The target was a ThiF family adenylyltransferase, or possibly a single domain of one, and the binder was a 125-residue nanobody (VHH).

Target sequence: MESYIQGHKVAINALDFSTDIPLVFDRICQKHNIMVLHPYNLGWGGLVTVIAPDSLSLDSLIKPNEEFNEIKIVKYFSNYLKFWGHPQKWIDEILEEYCNEKEKLSPPQLSVGSWIVAGMCTHLLFKIATKREIKKFPEFYFSSINTD

Starting nanobody sequence: QVQLVESGGGLVQTGGSLRLSCAASGRTSSIKATGWFRQAPGKEREFVSSIFTYNDNTFYANSVKGRFTISRDNAKNTVYLQMNSLKAEDTAVYYCAAMAALTFDIDDEDEYDYWGQGTQVTVSS

Computed backbone of the complex, before any changes:
Amino acid sequence: MESYIQGHKVAINALDFSTDIPLVFDRICQKHNIMVLHPYNLGWGGLVTVIAPDSLSLDSLIKPNEEFNEIKIVKYFSNYLKFWGHPQKWIDEILEEYCNEKEKLSPPQLSVGSWIVAGMCTHLLFKIATKREIKKFPEFYFSSINTD
Amino acid sequence: QVQLVESGGGLVQTGGSLRLSCAASGRTSSIKATGWFRQAPGKEREFVSSIFTYNDNTFYANSVKGRFTISRDNAKNTVYLQMNSLKAEDTAVYYCAAMAALTFDIDDEDEYDYWGQGTQVTVSS
Repeated sequence: MESYIQGHKVAINALDFSTDIPLVFDRICQKHNIMVLHPYNLGWGGLVTVIAPDSLSLDSLIKPNEEFNEIKIVKYFSNYLKFWGHPQKWIDEILEEYCNEKEKLSPPQLSVGSWIVAGMCTHLLFKIATKREIKKFPEFYFSSINTD
Repeated sequence: QVQLVESGGGLVQTGGSLRLSCAASGRTSSIKATGWFRQAPGKEREFVSSIFTYNDNTFYANSVKGRFTISRDNAKNTVYLQMNSLKAEDTAVYYCAAMAALTFDIDDEDEYDYWGQGTQVTVSS
């Protein structure tokens, strides 16, 4: 993994968070001064966060001795949106469904969400390549037509 | 892993001021946010204020907004609560607390992993 990513300036991490491999990937990229885009297809919406060499990493969302999983990331984003006055009930419903029905499976991905995050990642790649300012984790970009 | 020690409590007259300090030691790099809670006799512990380590954003309960100011000195691993225009209803034991994981449930005491022993603040008329 490490030798393959050397010389690149940006990576996209869409790895399954059923293990800690995505966190190891991010740590290696931070060590090599590589920005990592994390797209999350939420079905009717999309979310992208950027792990930069100088930003917090996703392991900041877990307590010591806790296992990391994708639900913690989505829960963090939902609580962030709620805190700033933009609650997304449809995300909370997705979270409840995933917790109850599919303990090891990734959340379902709709083509709508895939196109949204692809557009967001393309825009971010342009901003990074042209050295424009971007939001970094723990901040993020979110887009959906759905409202609560 | 992280120890928190409060100081600066005491007796003060209505309208007066106090500054509380919360000194952190141990694995302080794991702290994502530090907050203050308070508990008056016979009441539930309630949120007062918090500050995030990553960007120094501050948050306040409505009952203290405009009167209390939270701040941080990273070099000293210390968080302060400046309490001005104190009222009798501010009388309580004040607890410093810290989060090990980043979350925006800042007023939920269950999200705080480390707690100090508390310091008494008494506001007399």

The site on the target comprised the helical residues S60, L61, Y76, N79, Y80, F83 and W84 and the loop residues L56, I62, K63, P64 and P138. The nanobody, numbered sequentially rather than by an antibody scheme, met this largely hydrophobic surface mainly through CDR3. All structures and effects on binding described here were computed, not measured. Each variant was built on the running best, initially the starting design, and compared with it.

The first variant, A101->L/D110->A, altered two CDR3 residues. A101 had rested against target I62 and K63, while D110 only grazed K63. The pair was predicted to diminish binding greatly. The nanobody could no longer be placed reliably, and the loss could not be divided between the added bulk and the removed charge.

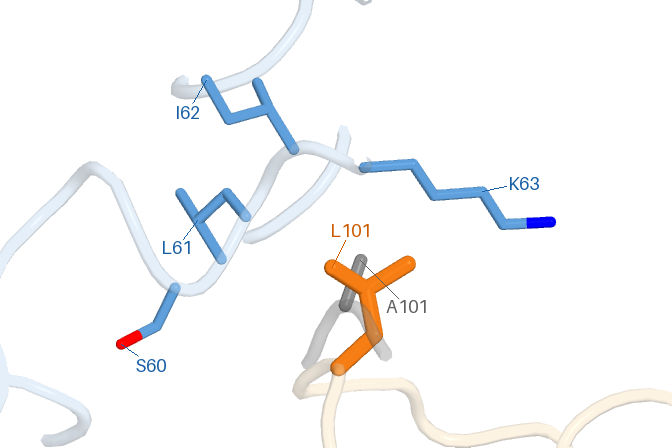
Close-up of A101->L near target S60, L61, I62 and K63, with the old side chain gray, the new one orange and target residues blue. The close-ups each come from a single predicted structure, whose polar contacts are dashed; only those that persist from model to model count as bonds in the text.

In Y54->M/L102->Y, the CDR2 tyrosine had lain against target L56 and P138. L102, in CDR3, had touched target L61, Y76 and P138 and formed a backbone-to-backbone hydrogen bond with S60. The modelled interaction became much weaker, with no dependable bound arrangement. Both substitutions bordered P138, and either might have disturbed the fit there.

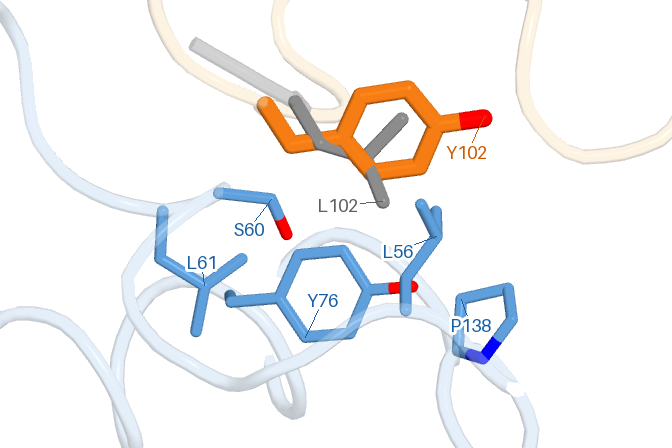
L102->Y shown with target L56, S60, L61, Y76 and P138.

Y54->V changed only the CDR2 residue facing target L56 and P138. It was predicted to be deleterious, and the binding position became uncertain. A short, branched valine probably could not cover the nonpolar surface that the tyrosine ring had reached.

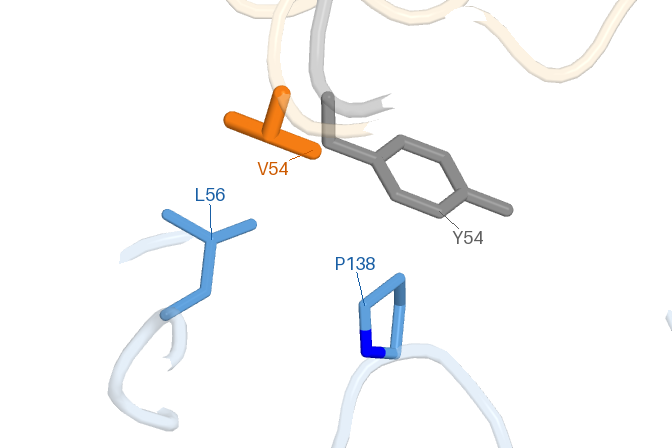
Y54->V beside target L56 and P138.

F59->W/A101->L enlarged both the CDR2 ring touching target F83 and the alanine beside target I62 and K63. A large predicted loss followed, again without a trustworthy model of the complex. Leucine at 101 was shared with the first variant, which cast suspicion on it and left the tryptophan's effect unknown.

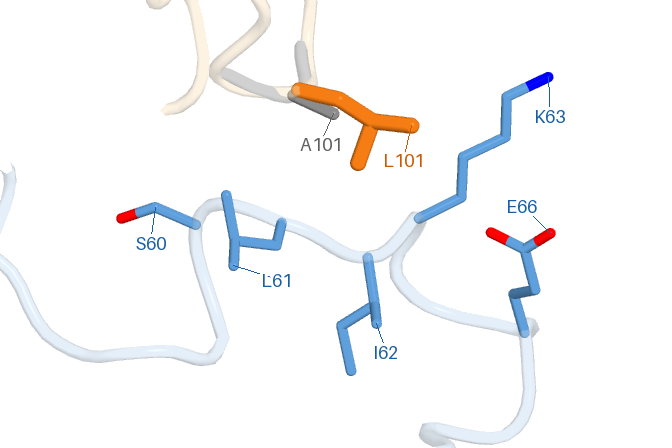
A101->L with target S60, L61, I62, K63 and E66.

F59->V/I106->L replaced a CDR2 and a CDR3 residue that both leaned on target F83. Together they were predicted to be neutral, and the starting design was retained. Valine and leucine each still touched F83, suggesting that this ring accepted nonpolar neighbors of different shapes.

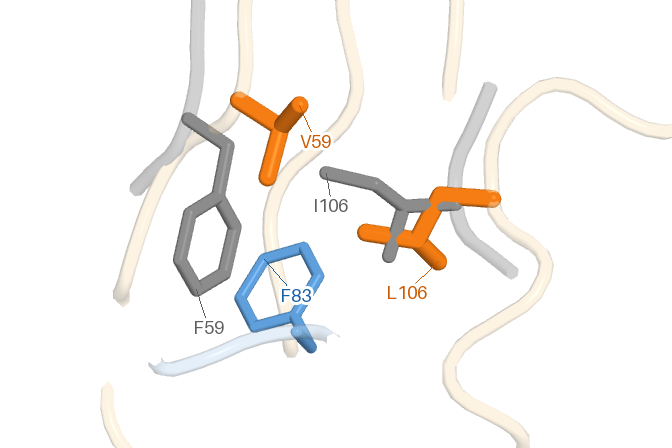
F59->V/I106->L around target F83.

L102->V/D105->Q shortened the leucine contacting target L61, Y76 and P138 and removed the charge from a CDR3 aspartate in marginal contact with target N79. The variant was predicted to diminish binding, and its placement was unreliable. Valine may have underfilled the space at 102, although the glutamine could also have contributed.

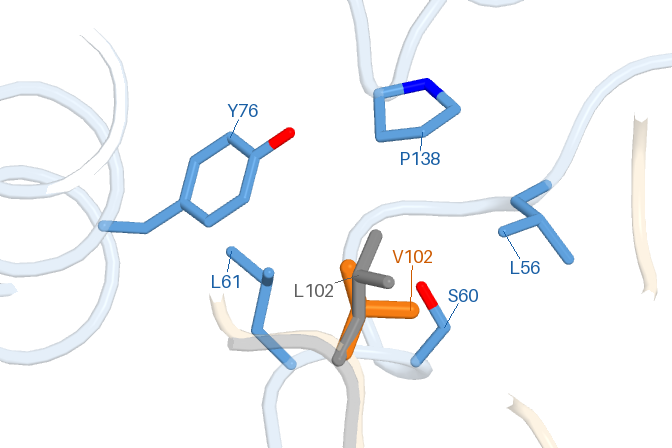
L102->V among target L56, S60, L61, Y76 and P138.

L102->Y/I106->M exchanged the same leucine, along with the isoleucine next to target F83. The outcome was a large predicted loss, with no well-defined complex. Both variants carrying Y102 had now fared poorly, perhaps because its hydroxyl was awkward to bury among mostly nonpolar residues, but neither tested it alone.

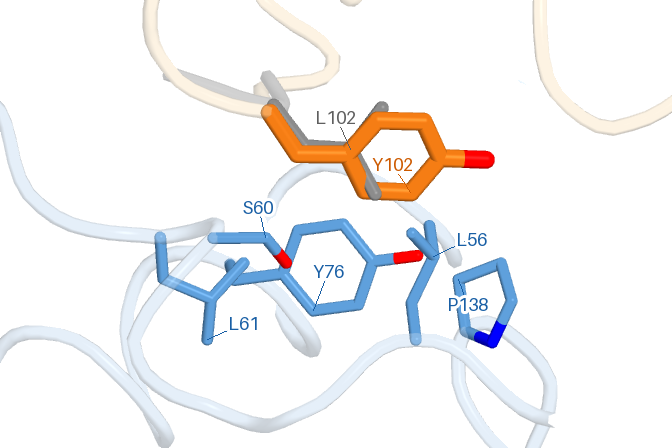
L102->Y set against target L56, S60, L61, Y76 and P138.

A101->L was then made by itself, at the position adjoining target I62 and K63. It was predicted to be strongly deleterious, and no bound orientation could be trusted. This substitution was therefore sufficient to account for the losses in both pairs that contained it. Leucine was probably too long for a spot where CDR3 ran close to the target loop.

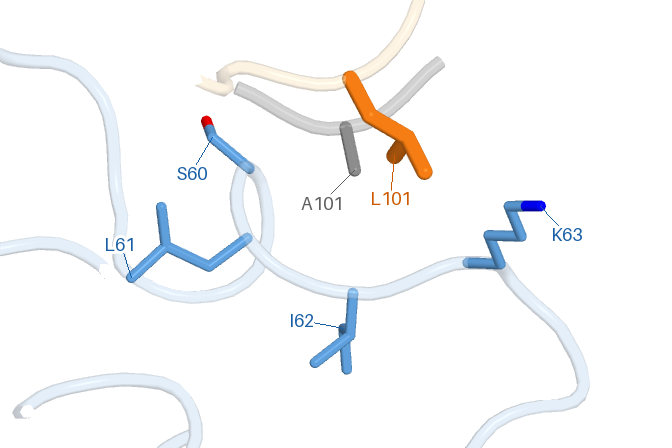
A101->L next to target S60, L61, I62 and K63.

L102->F put an aromatic ring in place of the leucine touching target L61, Y76 and P138. It was predicted to boost binding and became the running best. F102 preserved those contacts and the backbone hydrogen bond, and added packing against target L56 and S60, while nanobody F104 now reached target W84. The ring probably filled the space more completely than leucine, without bringing in tyrosine's polar hydroxyl.

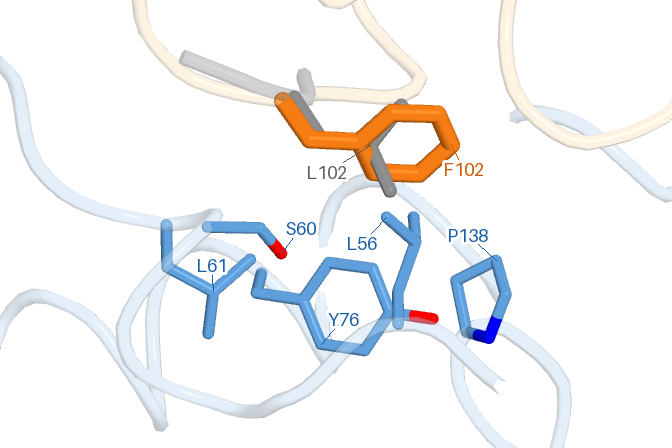
L102->F surrounded by target L56, S60, L61, Y76 and P138.

T103->S removed a methyl group from a CDR3 residue that only brushed target N79. The modelled interaction got weaker. Serine made no persistent target contact, and nanobody F102 lost its packing against target S60. The branched threonine may have helped to hold the loop in shape between its aromatic neighbors.

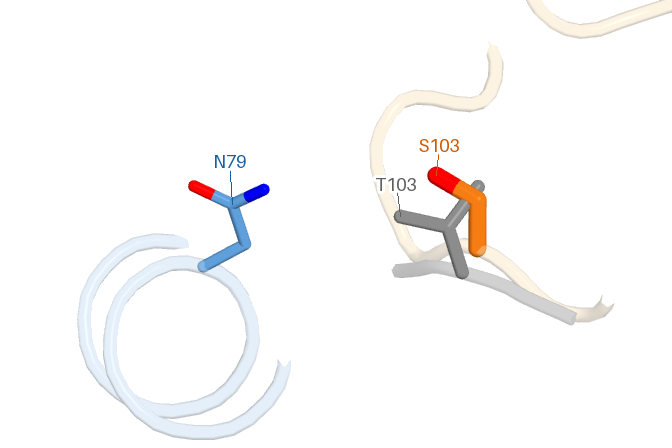
T103->S near target N79.

A101->S/F102->M changed the alanine beside target I62 and K63 and the ring lying among target L56, S60, L61, Y76 and P138. The pair was predicted to diminish binding sharply and left the docking uncertain. A polar group at 101 or a flexible chain at 102 could each have loosened the fit.

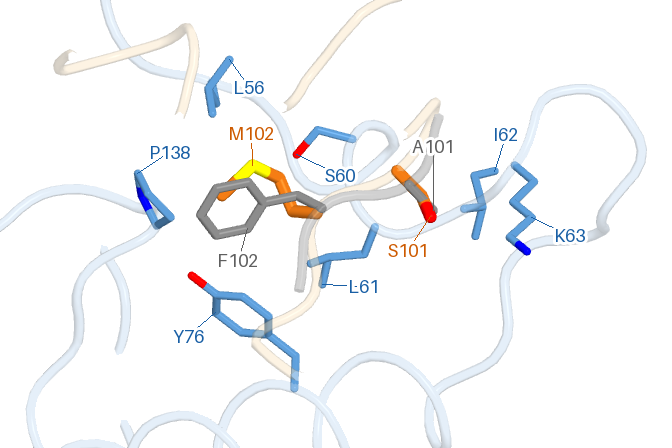
A101->S/F102->M with target L56, S60, L61, I62, K63, Y76 and P138.

F104->Y/D107->E added a hydroxyl to the CDR3 ring contacting target Y76, Y80, F83 and W84, and lengthened an aspartate that had no lasting target contact. This brought a predicted gain, and both substitutions were carried forward. Y104 kept the same aromatic partners, E107 remained off the target, and nanobody F102 lost its packing against target S60. The contacts did not explain the gain, and neither substitution could be credited individually.

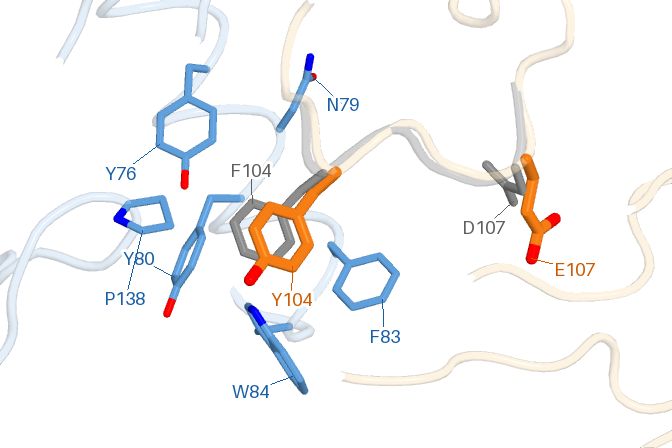
F104->Y/D107->E shown with target Y76, N79, Y80, F83, W84 and P138.

D105->A trimmed an aspartate that, in the running best, was hydrogen-bonded to target N79. The substitution was predicted to be beneficial and was adopted. Alanine sat against N79 in place of that bond, and nanobody A100 gained contact with target K63. The hydrogen bond may not have repaid the cost of drawing a charged group partly out of water.

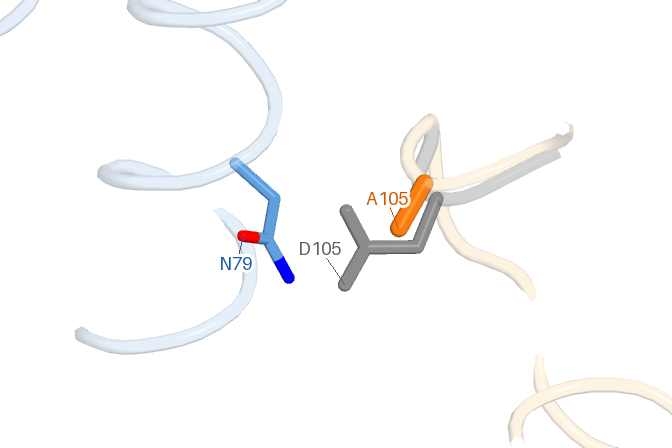
D105->A beside target N79.

A101->V modestly enlarged the alanine, which by then touched only target I62. Predicted binding was essentially unchanged, so alanine stayed. Valine contacted target L61, I62 and K63, but nanobody A100 and D113 lost their packing against K63. These changes may have cancelled out, and the position appeared to have room for valine, although the longer leucine had fitted poorly in the starting design.

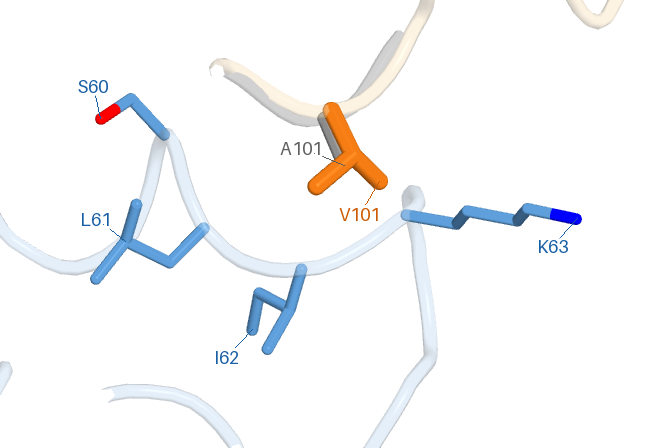
A101->V alongside target S60, L61, I62 and K63.

Y104->P replaced the ring nestled among target Y76, Y80, F83 and W84. The modelled interaction became far weaker. Proline still touched Y76, Y80 and F83 but did not reach W84, and a new contact between nanobody F102 and target L61 did not compensate. The smaller surface and constrained backbone of proline were both plausible causes.

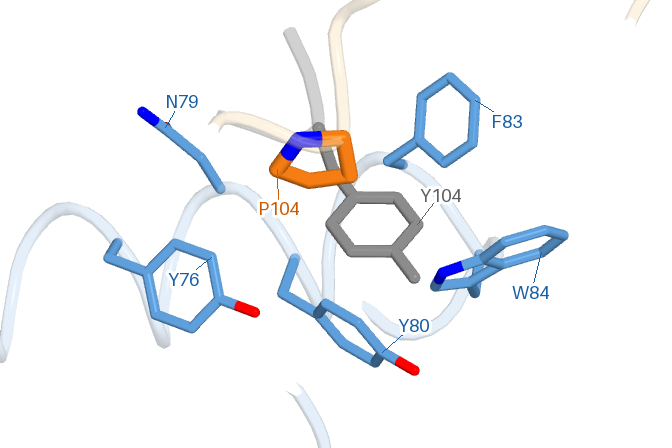
Y104->P facing target Y76, N79, Y80, F83 and W84.

F102->L/Y104->N removed both central CDR3 rings, the first then touching target S60, Y76 and P138 and the second target Y76, Y80, F83 and W84. The combination was predicted to be highly deleterious. L102 retained the backbone hydrogen bond and touched L61, Y76 and P138, while N104 lost F83 and W84. Nanobody A101 regained contact with target K63. Both changes probably mattered, since leucine had already ranked below phenylalanine and a small polar amide was a poor match for an aromatic cluster.

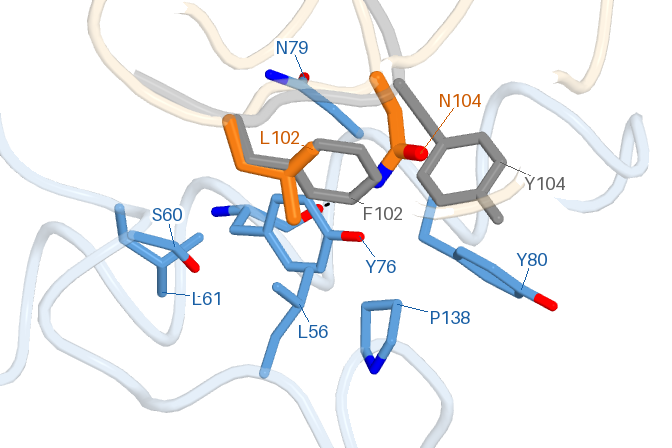
F102->L/Y104->N with target L56, S60, L61, Y76, N79, Y80 and P138.

R27->I/I106->M altered a CDR1 arginine resting on target P64 and the isoleucine against target F83. The pair was predicted to be neutral and was not kept. I27 made no stable target contact, whereas M106 still met F83. The P64 contact thus seemed dispensable, and position 106 again accepted another nonpolar chain.

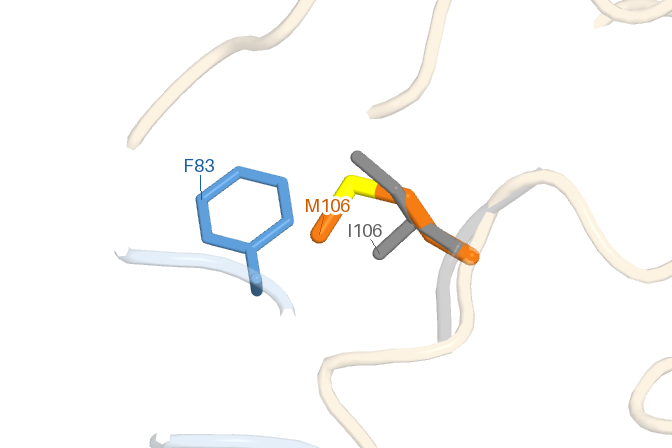
I106->M next to target F83.

K32->Q removed the charge from a CDR1 residue lying against target S60. No appreciable predicted gain or loss resulted, and lysine was retained. Glutamine made the same contact, which suggested that the positive charge contributed little there.

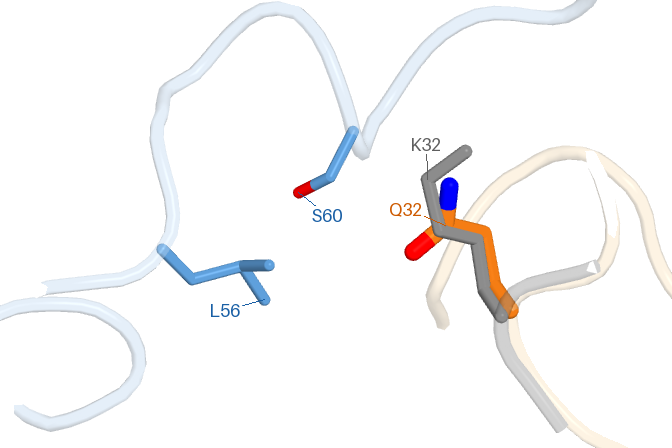
K32->Q near target L56 and S60.

The best design overall carried L102->F/F104->Y/D105->A/D107->E, all in CDR3. It was predicted to bind far more strongly than the starting design, and its interface was modelled with confidence.

Final nanobody sequence: QVQLVESGGGLVQTGGSLRLSCAASGRTSSIKATGWFRQAPGKEREFVSSIFTYNDNTFYANSVKGRFTISRDNAKNTVYLQMNSLKAEDTAVYYCAAMAAFTYAIEDEDEYDYWGQGTQVTVSS

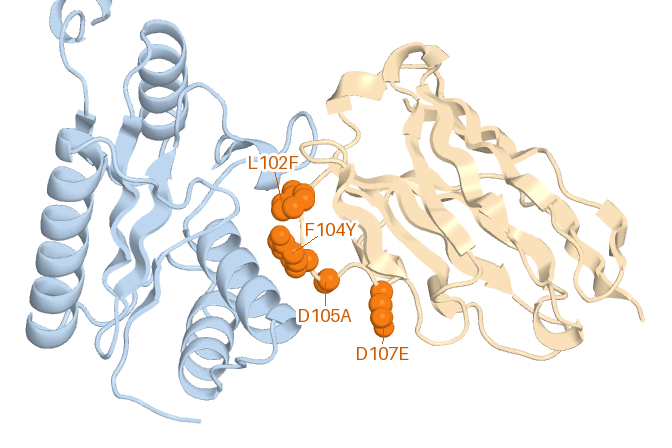
The whole final complex, with the target pale blue, the nanobody pale orange and side chains that differ from the start as orange spheres.

Overall, the predictions favored an interface built around aromatic residues at nanobody positions 102 and 104. Phenylalanine was the preferred residue tested at 102, where it lay against target S60, Y76 and P138 and hydrogen-bonded to the S60 backbone. Tyrosine, valine and methionine there appeared only in paired substitutions, all with predicted losses. Position 104 suited a large ring spanning target Y76, Y80, F83 and W84, and the best design used tyrosine, accompanied by E107. Proline was disfavored at 104, as was asparagine in combination with L102.

Around this core, the predictions favored a compact nonpolar residue at nanobody position 101, threonine over serine at 103, alanine over aspartate at 105 opposite target N79, and tyrosine over valine at 54 against target L56 and P138. Nanobody D113 formed a salt bridge with target K63 in both the starting and final models, but its value was not tested. Positions 59 and 106 tolerated other nonpolar side chains against target F83, and CDR1 positions 27 and 32 appeared permissive. The clearest changes to avoid, by these predictions, were leucine at 101 and loss of the aromatic ring at 104.